# Nanobody design against a DUF2007 domain-containing protein

The target is a DUF2007 domain-containing protein from Bacteroidota.

Target sequence: MENDWKRIKIFTNAIEAEIVKQMLEENGIPAVVLNKQDSSYLFGKIELYVNENAIEIAERLIEEAEGDR

Starting nanobody, numbered sequentially rather than by an antibody scheme: QVQLVESGGGLVQPGGSLRLSCAASRSIFSFAYMGWYRQAPGKERESVASHFRRRSAKYADSVKGRFTISRDNAKNTVYLQMNSLKPEDTAVYYCTTYDGATGELSWGQGTQVTVSS

Computed backbone of the complex, before any changes:
């Protein structure tokens, strides 16, 4: 079975999602942003996905980046 | 598939030092992430040291100032220098790496560190 893509974070701001995606990819972690706001009225969200084997390290990187602010 | 072998664990008295080694089965140059985790009996596994390429190393608050992660690309080895050890540092320590070229997350089998009088 190929690695599945799993949602690890939800955003309301597309710019923020792309910034996090770029940070993950600059650190060698492929990521995909899926914008579901266009398919849902007030319930749509912007979702960030990574491969299932990268979930823990992606979450660690995001946490570290937030702490560096 | 990257194989990781930890060594350097053992029994040490409080205040002592240990240096853990994590030997990789191939070049570590492409590793996007290298880290050390630990797990004490009955507790969840926790990160103690984390190093993403292009970032400074980060440490758990409980080990900051006492532990240092490093790497030697020529020897394909990641290290954890542990100083001023305390009984609460007793755990199995695991090396982990993420290879950005293959997308593979790898874990070692762990090495026991016991800090006791």

All structures and changes in binding described here are computed predictions, and none has been confirmed by experiment.

## 1. Arg53→His

The first variant shortens the binder's Arg53, a CDR2 residue that only grazes the target's Glu26, Asn27 and Gly28. The mutation is expected to reduce affinity, and the starting design remains the parent sequence.

The variant cannot be placed reliably on the target. Histidine has less reach than arginine and is mostly neutral, so it may be a poorer partner for the acidic helix end around Glu26.

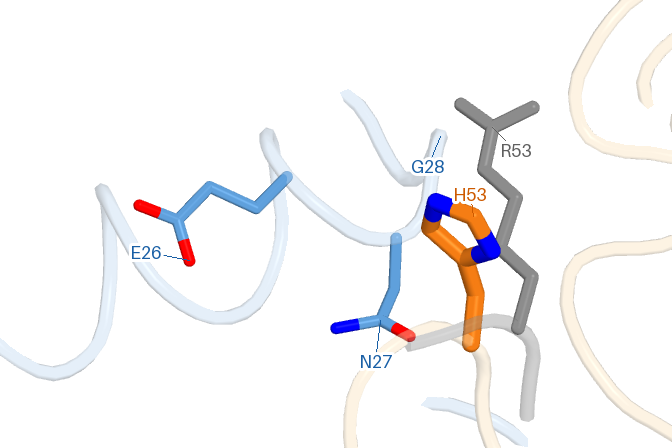
Arg53→His near the target's Glu26, Asn27 and Gly28, with the old side chain in gray, the new one in orange and target residues in blue. Dashes in these pictures mark polar contacts in a single prediction; a bond that most other predictions lack is treated as absent in the text.

## 2. Tyr98→Arg

In CDR3, the binder's Tyr98 rests against the target's Ile29, Ala54 and Ile57. Substituting arginine gives a predicted loss, so tyrosine stays.

No dependable binding mode emerges. The target is acidic overall, but this patch is nonpolar and probably suits an aromatic ring better than a charged group that is costly to strip of water.

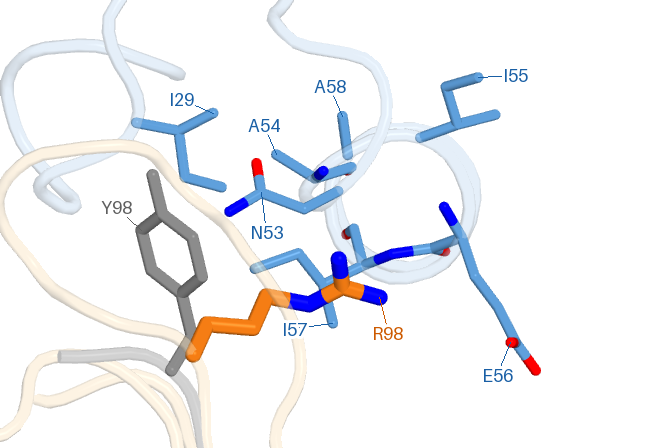
Tyr98→Arg laid onto the parent's pose, with target residues including Ile29, Ala54 and Ile57.

## 3. Tyr98→Gln

Here uncharged glutamine replaces the same binder tyrosine over the target's Ile29, Ala54 and Ile57. This too is expected to reduce affinity and is not kept.

The model leaves the variant's position uncertain. Since a neutral replacement also falls short, charge alone is unlikely to explain the arginine result. Both mutations remove the broad ring that covers the patch.

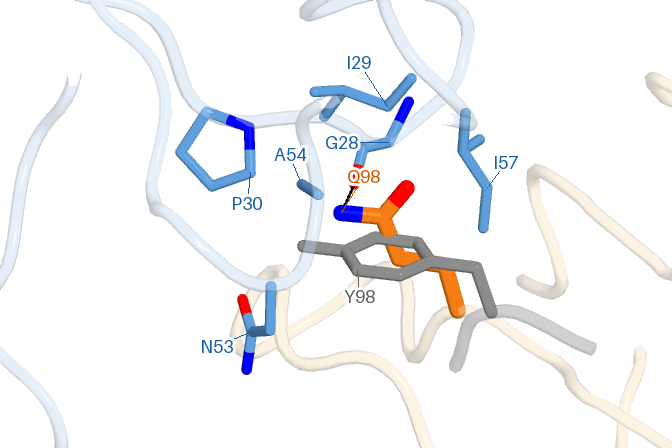
Tyr98→Gln among target residues including Ile29, Ala54 and Ile57.

## 4. Gly103→Leu

The binder's Gly103, in CDR3, makes a backbone hydrogen bond to the target's Asn53. Placing leucine here brings a predicted gain, and the variant becomes the parent sequence.

Leu103 preserves that hydrogen bond and adds contact with the target's Pro30 and Asn51. The benefit probably comes from covering surface that glycine cannot reach, with the proline ring offering a natural partner for an aliphatic side chain.

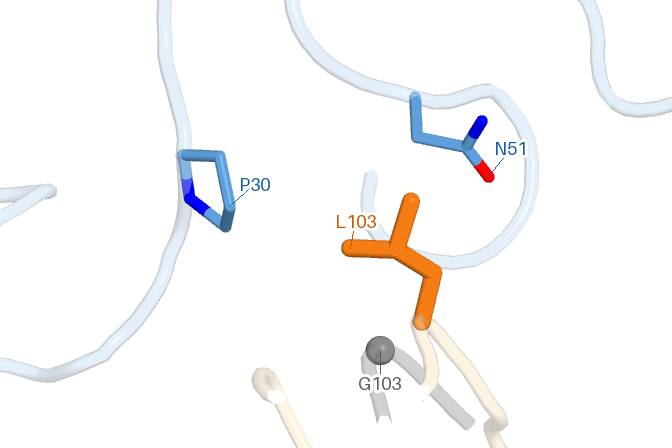
Gly103→Leu beside the target's Pro30 and Asn51.

## 5. Phe52→Gly

Phe52, in the binder's CDR2, lies against the target's Asn27, Ile29, Ile57, Leu61 and Glu64. Removing its side chain is expected to reduce affinity sharply, and the parent sequence stands.

The modelled complex is no longer well defined. The ring spans nonpolar surface from both a target loop and a helix, so glycine likely leaves a gap in the middle of the interface. It may also loosen CDR2.

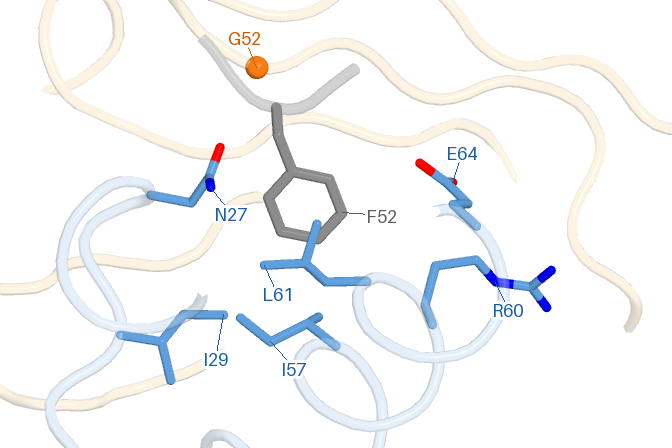
Phe52→Gly laid onto the parent's pose, facing the target's Asn27, Ile29, Ile57, Arg60, Leu61 and Glu64.

## 6. Ala32→Leu

This variant enlarges the binder's Ala32, a CDR1 residue that sits against the target's Gly28. The result is a large predicted loss, and alanine is retained.

There is no trustworthy placement from which to read new contacts. A target glycine lets the binder come very close to the backbone, and the space there may fit a methyl group but not a branched chain.

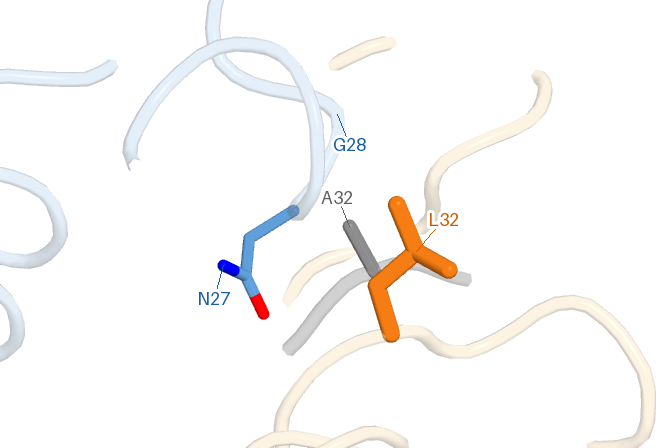
Ala32→Leu next to the target's Asn27 and Gly28.

## 7. Gly100→Thr

The binder's Gly100, in CDR3, makes only glancing contact with the target's Gly28 and Pro30. With threonine in its place, affinity is expected to fall, so the mutation is dropped.

The variant has no clear docking position. A side chain here may crowd the target loop, or CDR3 may need a backbone shape that glycine adopts most easily.

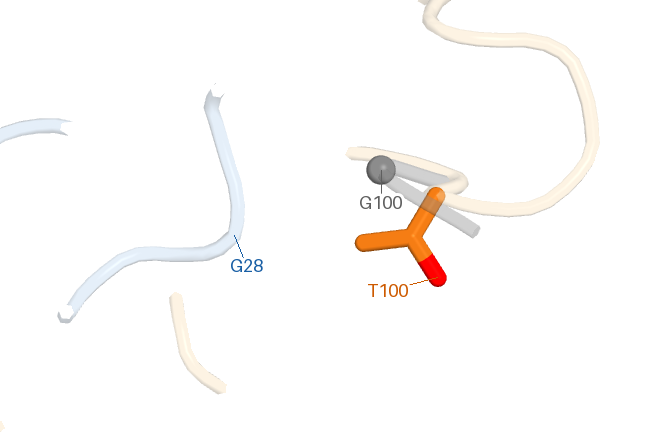
Gly100→Thr near the target's Gly28.

## 8. Gly100→Phe

Phenylalanine puts an aromatic ring at the same binder position, where glycine skims the target's Gly28 and Pro30. A large loss is predicted, leaving the parent sequence unchanged.

Again the binding mode is unresolved. Aromatic rings often stack well on proline, but any such benefit seems to be outweighed by crowding or by the loss of glycine's flexibility.

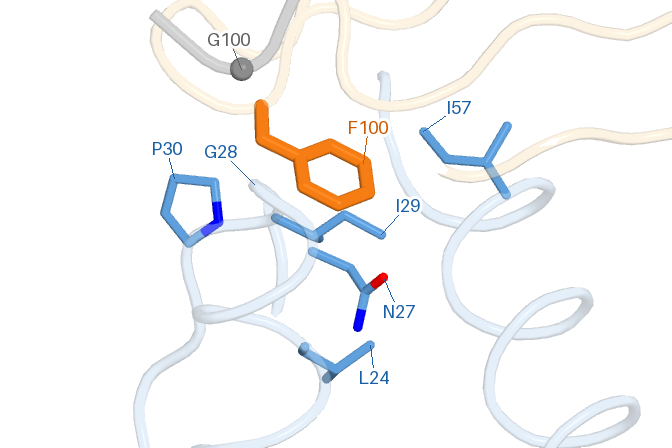
Gly100→Phe laid onto the parent's pose, with target residues including Gly28, Ile29 and Pro30.

## 9. Ala32→Trp

Tryptophan replaces the binder's Ala32 opposite the target's Gly28. The mutation is expected to reduce affinity greatly and is set aside.

The prediction does not settle on a credible complex. As with leucine, the simplest reading is that the side chain is too bulky for such a close approach.

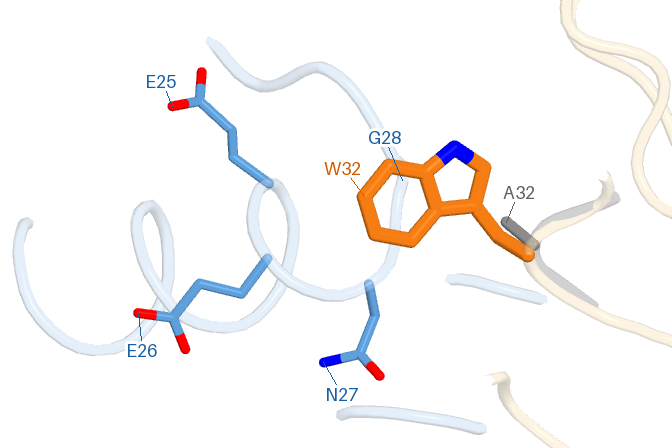
Ala32→Trp laid onto the parent's pose, beside the target's Glu25, Glu26, Asn27 and Gly28.

## 10. Tyr98→Arg with Leu103 present

Arginine returns at binder position 98, this time in the parent sequence carrying Leu103, where Tyr98 contacts the target's Asn53, Ala54 and Ile57. The predicted loss is large, and tyrosine is kept.

The variant again lacks a reliable placement. The added contacts of Leu103 apparently cannot make up for losing the ring over Ala54 and Ile57.

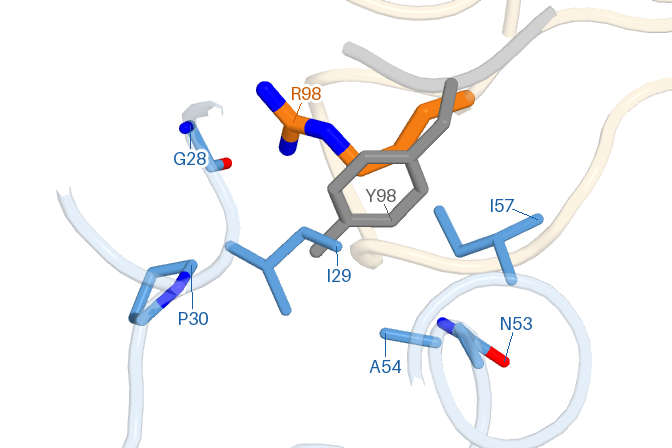
Tyr98→Arg laid onto the pose of the Leu103 parent, with target residues including Asn53, Ala54 and Ile57.

## 11. Ser30→Gly

Ser30, in the binder's CDR1, has no consistent contact with the target. Changing it to glycine is expected to enhance affinity, and the mutation joins Leu103 in the parent sequence.

Gly30 makes no lasting contact either, so the interface does not explain the gain. Glycine might let CDR1 take a more suitable shape, but that is conjecture.

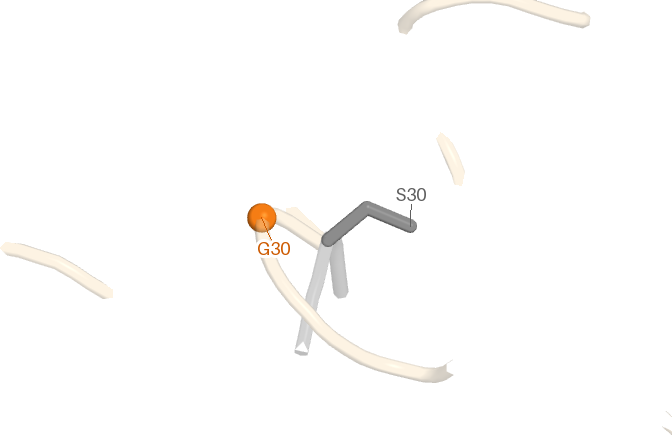
Ser30→Gly, with no target residue close enough to be drawn.

## 12. Ala32→Tyr

Tyrosine now takes the place of the binder's Ala32 against the target's Gly28. It produces a large predicted loss and is not carried forward.

Tyr32 reaches the target's Glu26 and Asn27 as well as Gly28, but other contacts shift. The binder's Arg55 gains the target's Ala65 while losing Asn27, and the binder's Leu105 gains the target's Ile57. The binder's Phe52 loses the target's Ile29, and the binder's Arg54 loses its hydrogen bond to the target's Glu26 backbone.

The ring appears to make room for itself by pushing CDR2 away from this part of the target. That fits the leucine and tryptophan results, and shows that a residue can touch more of the target while the design fares worse.

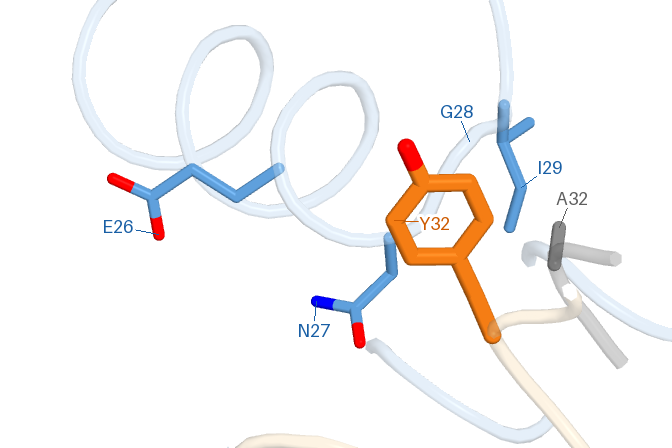
Ala32→Tyr against the target's Glu26, Asn27, Gly28 and Ile29.

## 13. Gly100→Ala

Alanine adds just a methyl group to the binder's Gly100, at the fringe of the target's Gly28 and Pro30. Affinity is expected to drop substantially, so glycine stays.

Ala100 presses against the target's Gly28, while the binder's Tyr98 loses contact with the target's Asn53. Even a methyl group may therefore displace CDR3. The penalty does not simply follow size, given the milder loss with threonine in an earlier parent, which suggests that glycine's backbone freedom may matter too.

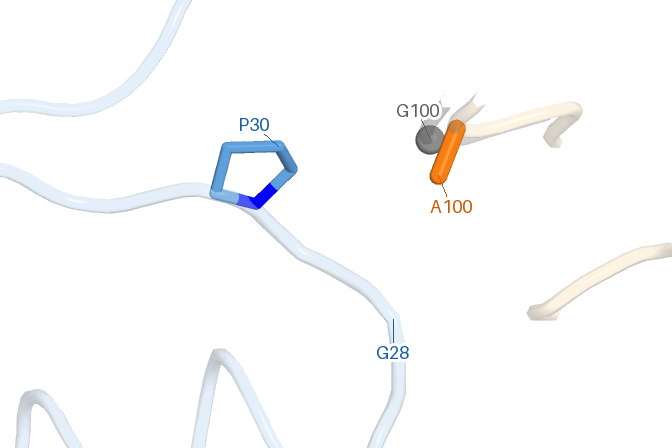
Gly100→Ala beside the target's Gly28 and Pro30.

## 14. Arg53→Thr

In the current parent sequence, the binder's Arg53 hydrogen-bonds to the backbone of the target's Glu26 and lies against Asn27. Threonine at this position gives a predicted loss, and arginine is retained.

Thr53 has no persistent contact with the target. Together with the histidine result, this suggests a need for a long, positively charged hydrogen-bond donor, which suits the exposed carbonyls at the end of a helix.

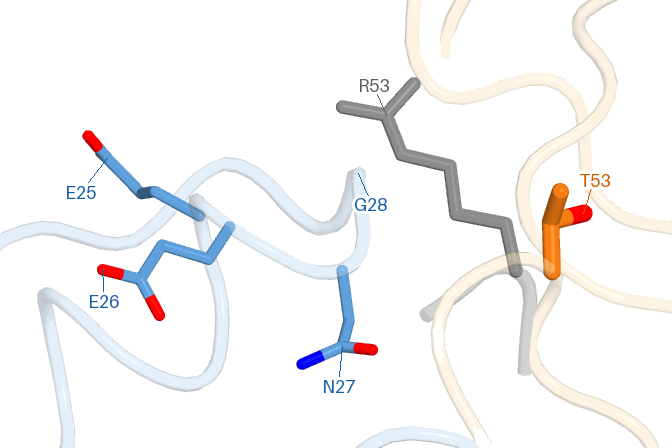
Arg53→Thr near the target's Glu25, Glu26, Asn27 and Gly28.

## 15. Met34→Thr

The binder's Met34, in CDR1, does not engage the target in any sustained way. A gain is predicted for threonine, and this variant becomes the parent sequence.

Thr34 also stays clear of the target, so contacts cannot account for the result. This position usually points into the nanobody's core, where a smaller residue could alter how the neighboring Ala32 and Tyr33 are presented.

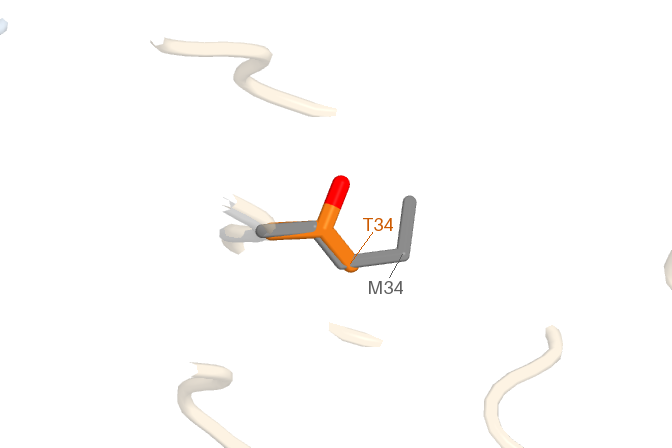
Met34→Thr, with no target residue near enough to be shown.

## 16. Gly100→Tyr

Tyrosine replaces the binder's Gly100, which still only brushes the target's Gly28 and Pro30. The mutation is expected to reduce affinity markedly, and the parent sequence is unchanged.

No convincing complex is obtained. Small, polar and aromatic replacements all fare worse than glycine, consistent with either a tight space or a demanding backbone shape.

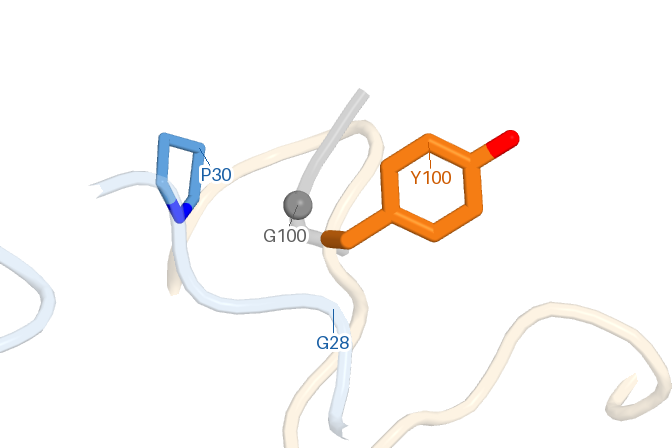
Gly100→Tyr near the target's Gly28 and Pro30.

## The resulting design

The best design combines Gly103→Leu, Ser30→Gly and Met34→Thr. It shows a large predicted gain over the start, and its interface is modelled with moderate confidence.

Final sequence: QVQLVESGGGLVQPGGSLRLSCAASRSIFGFAYTGWYRQAPGKERESVASHFRRRSAKYADSVKGRFTISRDNAKNTVYLQMNSLKPEDTAVYYCTTYDGATLELSWGQGTQVTVSS

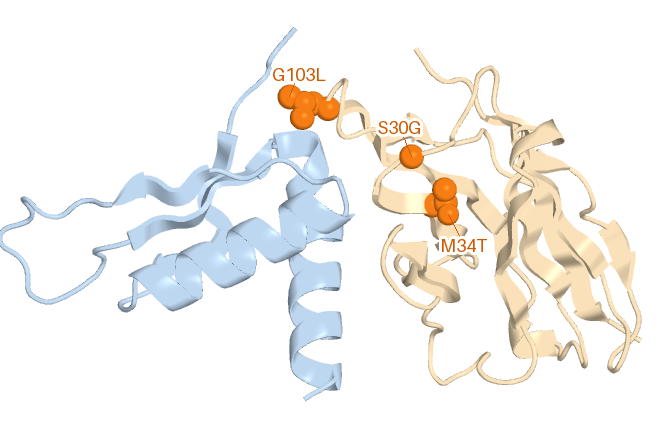
The whole final complex, with the target in pale blue, the binder in pale orange and the side chains that differ from the start as orange spheres.

## What the target wants from a binder

The predictions favor aromatic cover for the target's nonpolar surface. The binder's Phe52 lies over Ile29, Ile57 and Leu61, and its Tyr98 over Ala54 and Ile57. Leucine at binder position 103 extends this cover to the target's Pro30 and Asn51 while keeping the backbone hydrogen bond to Asn53.

Around this core, the models pair basic and polar side chains with the target's acidic residues. Arginine is preferred at binder position 53, where it reaches the target's Glu26 backbone. The binder's Arg45 forms a salt bridge with Glu56, its Arg55 with Glu64 and Asp68, and its Lys58 with Asp68. Its Tyr37 hydrogen-bonds to Glu56 and Arg60, and its Ser50 to Glu64. Apart from Arg53, these residues are never varied, so their individual importance is untested.

Near the target's Gly28, the predictions favor keeping the binder small, with alanine at position 32 and glycine at 100. They also favor the binder's Gly30 and Thr34, probably for indirect reasons. The changes they argue against are adding bulk at 32, placing a side chain at 100, shortening Arg53, and giving up the ring at 52 or 98.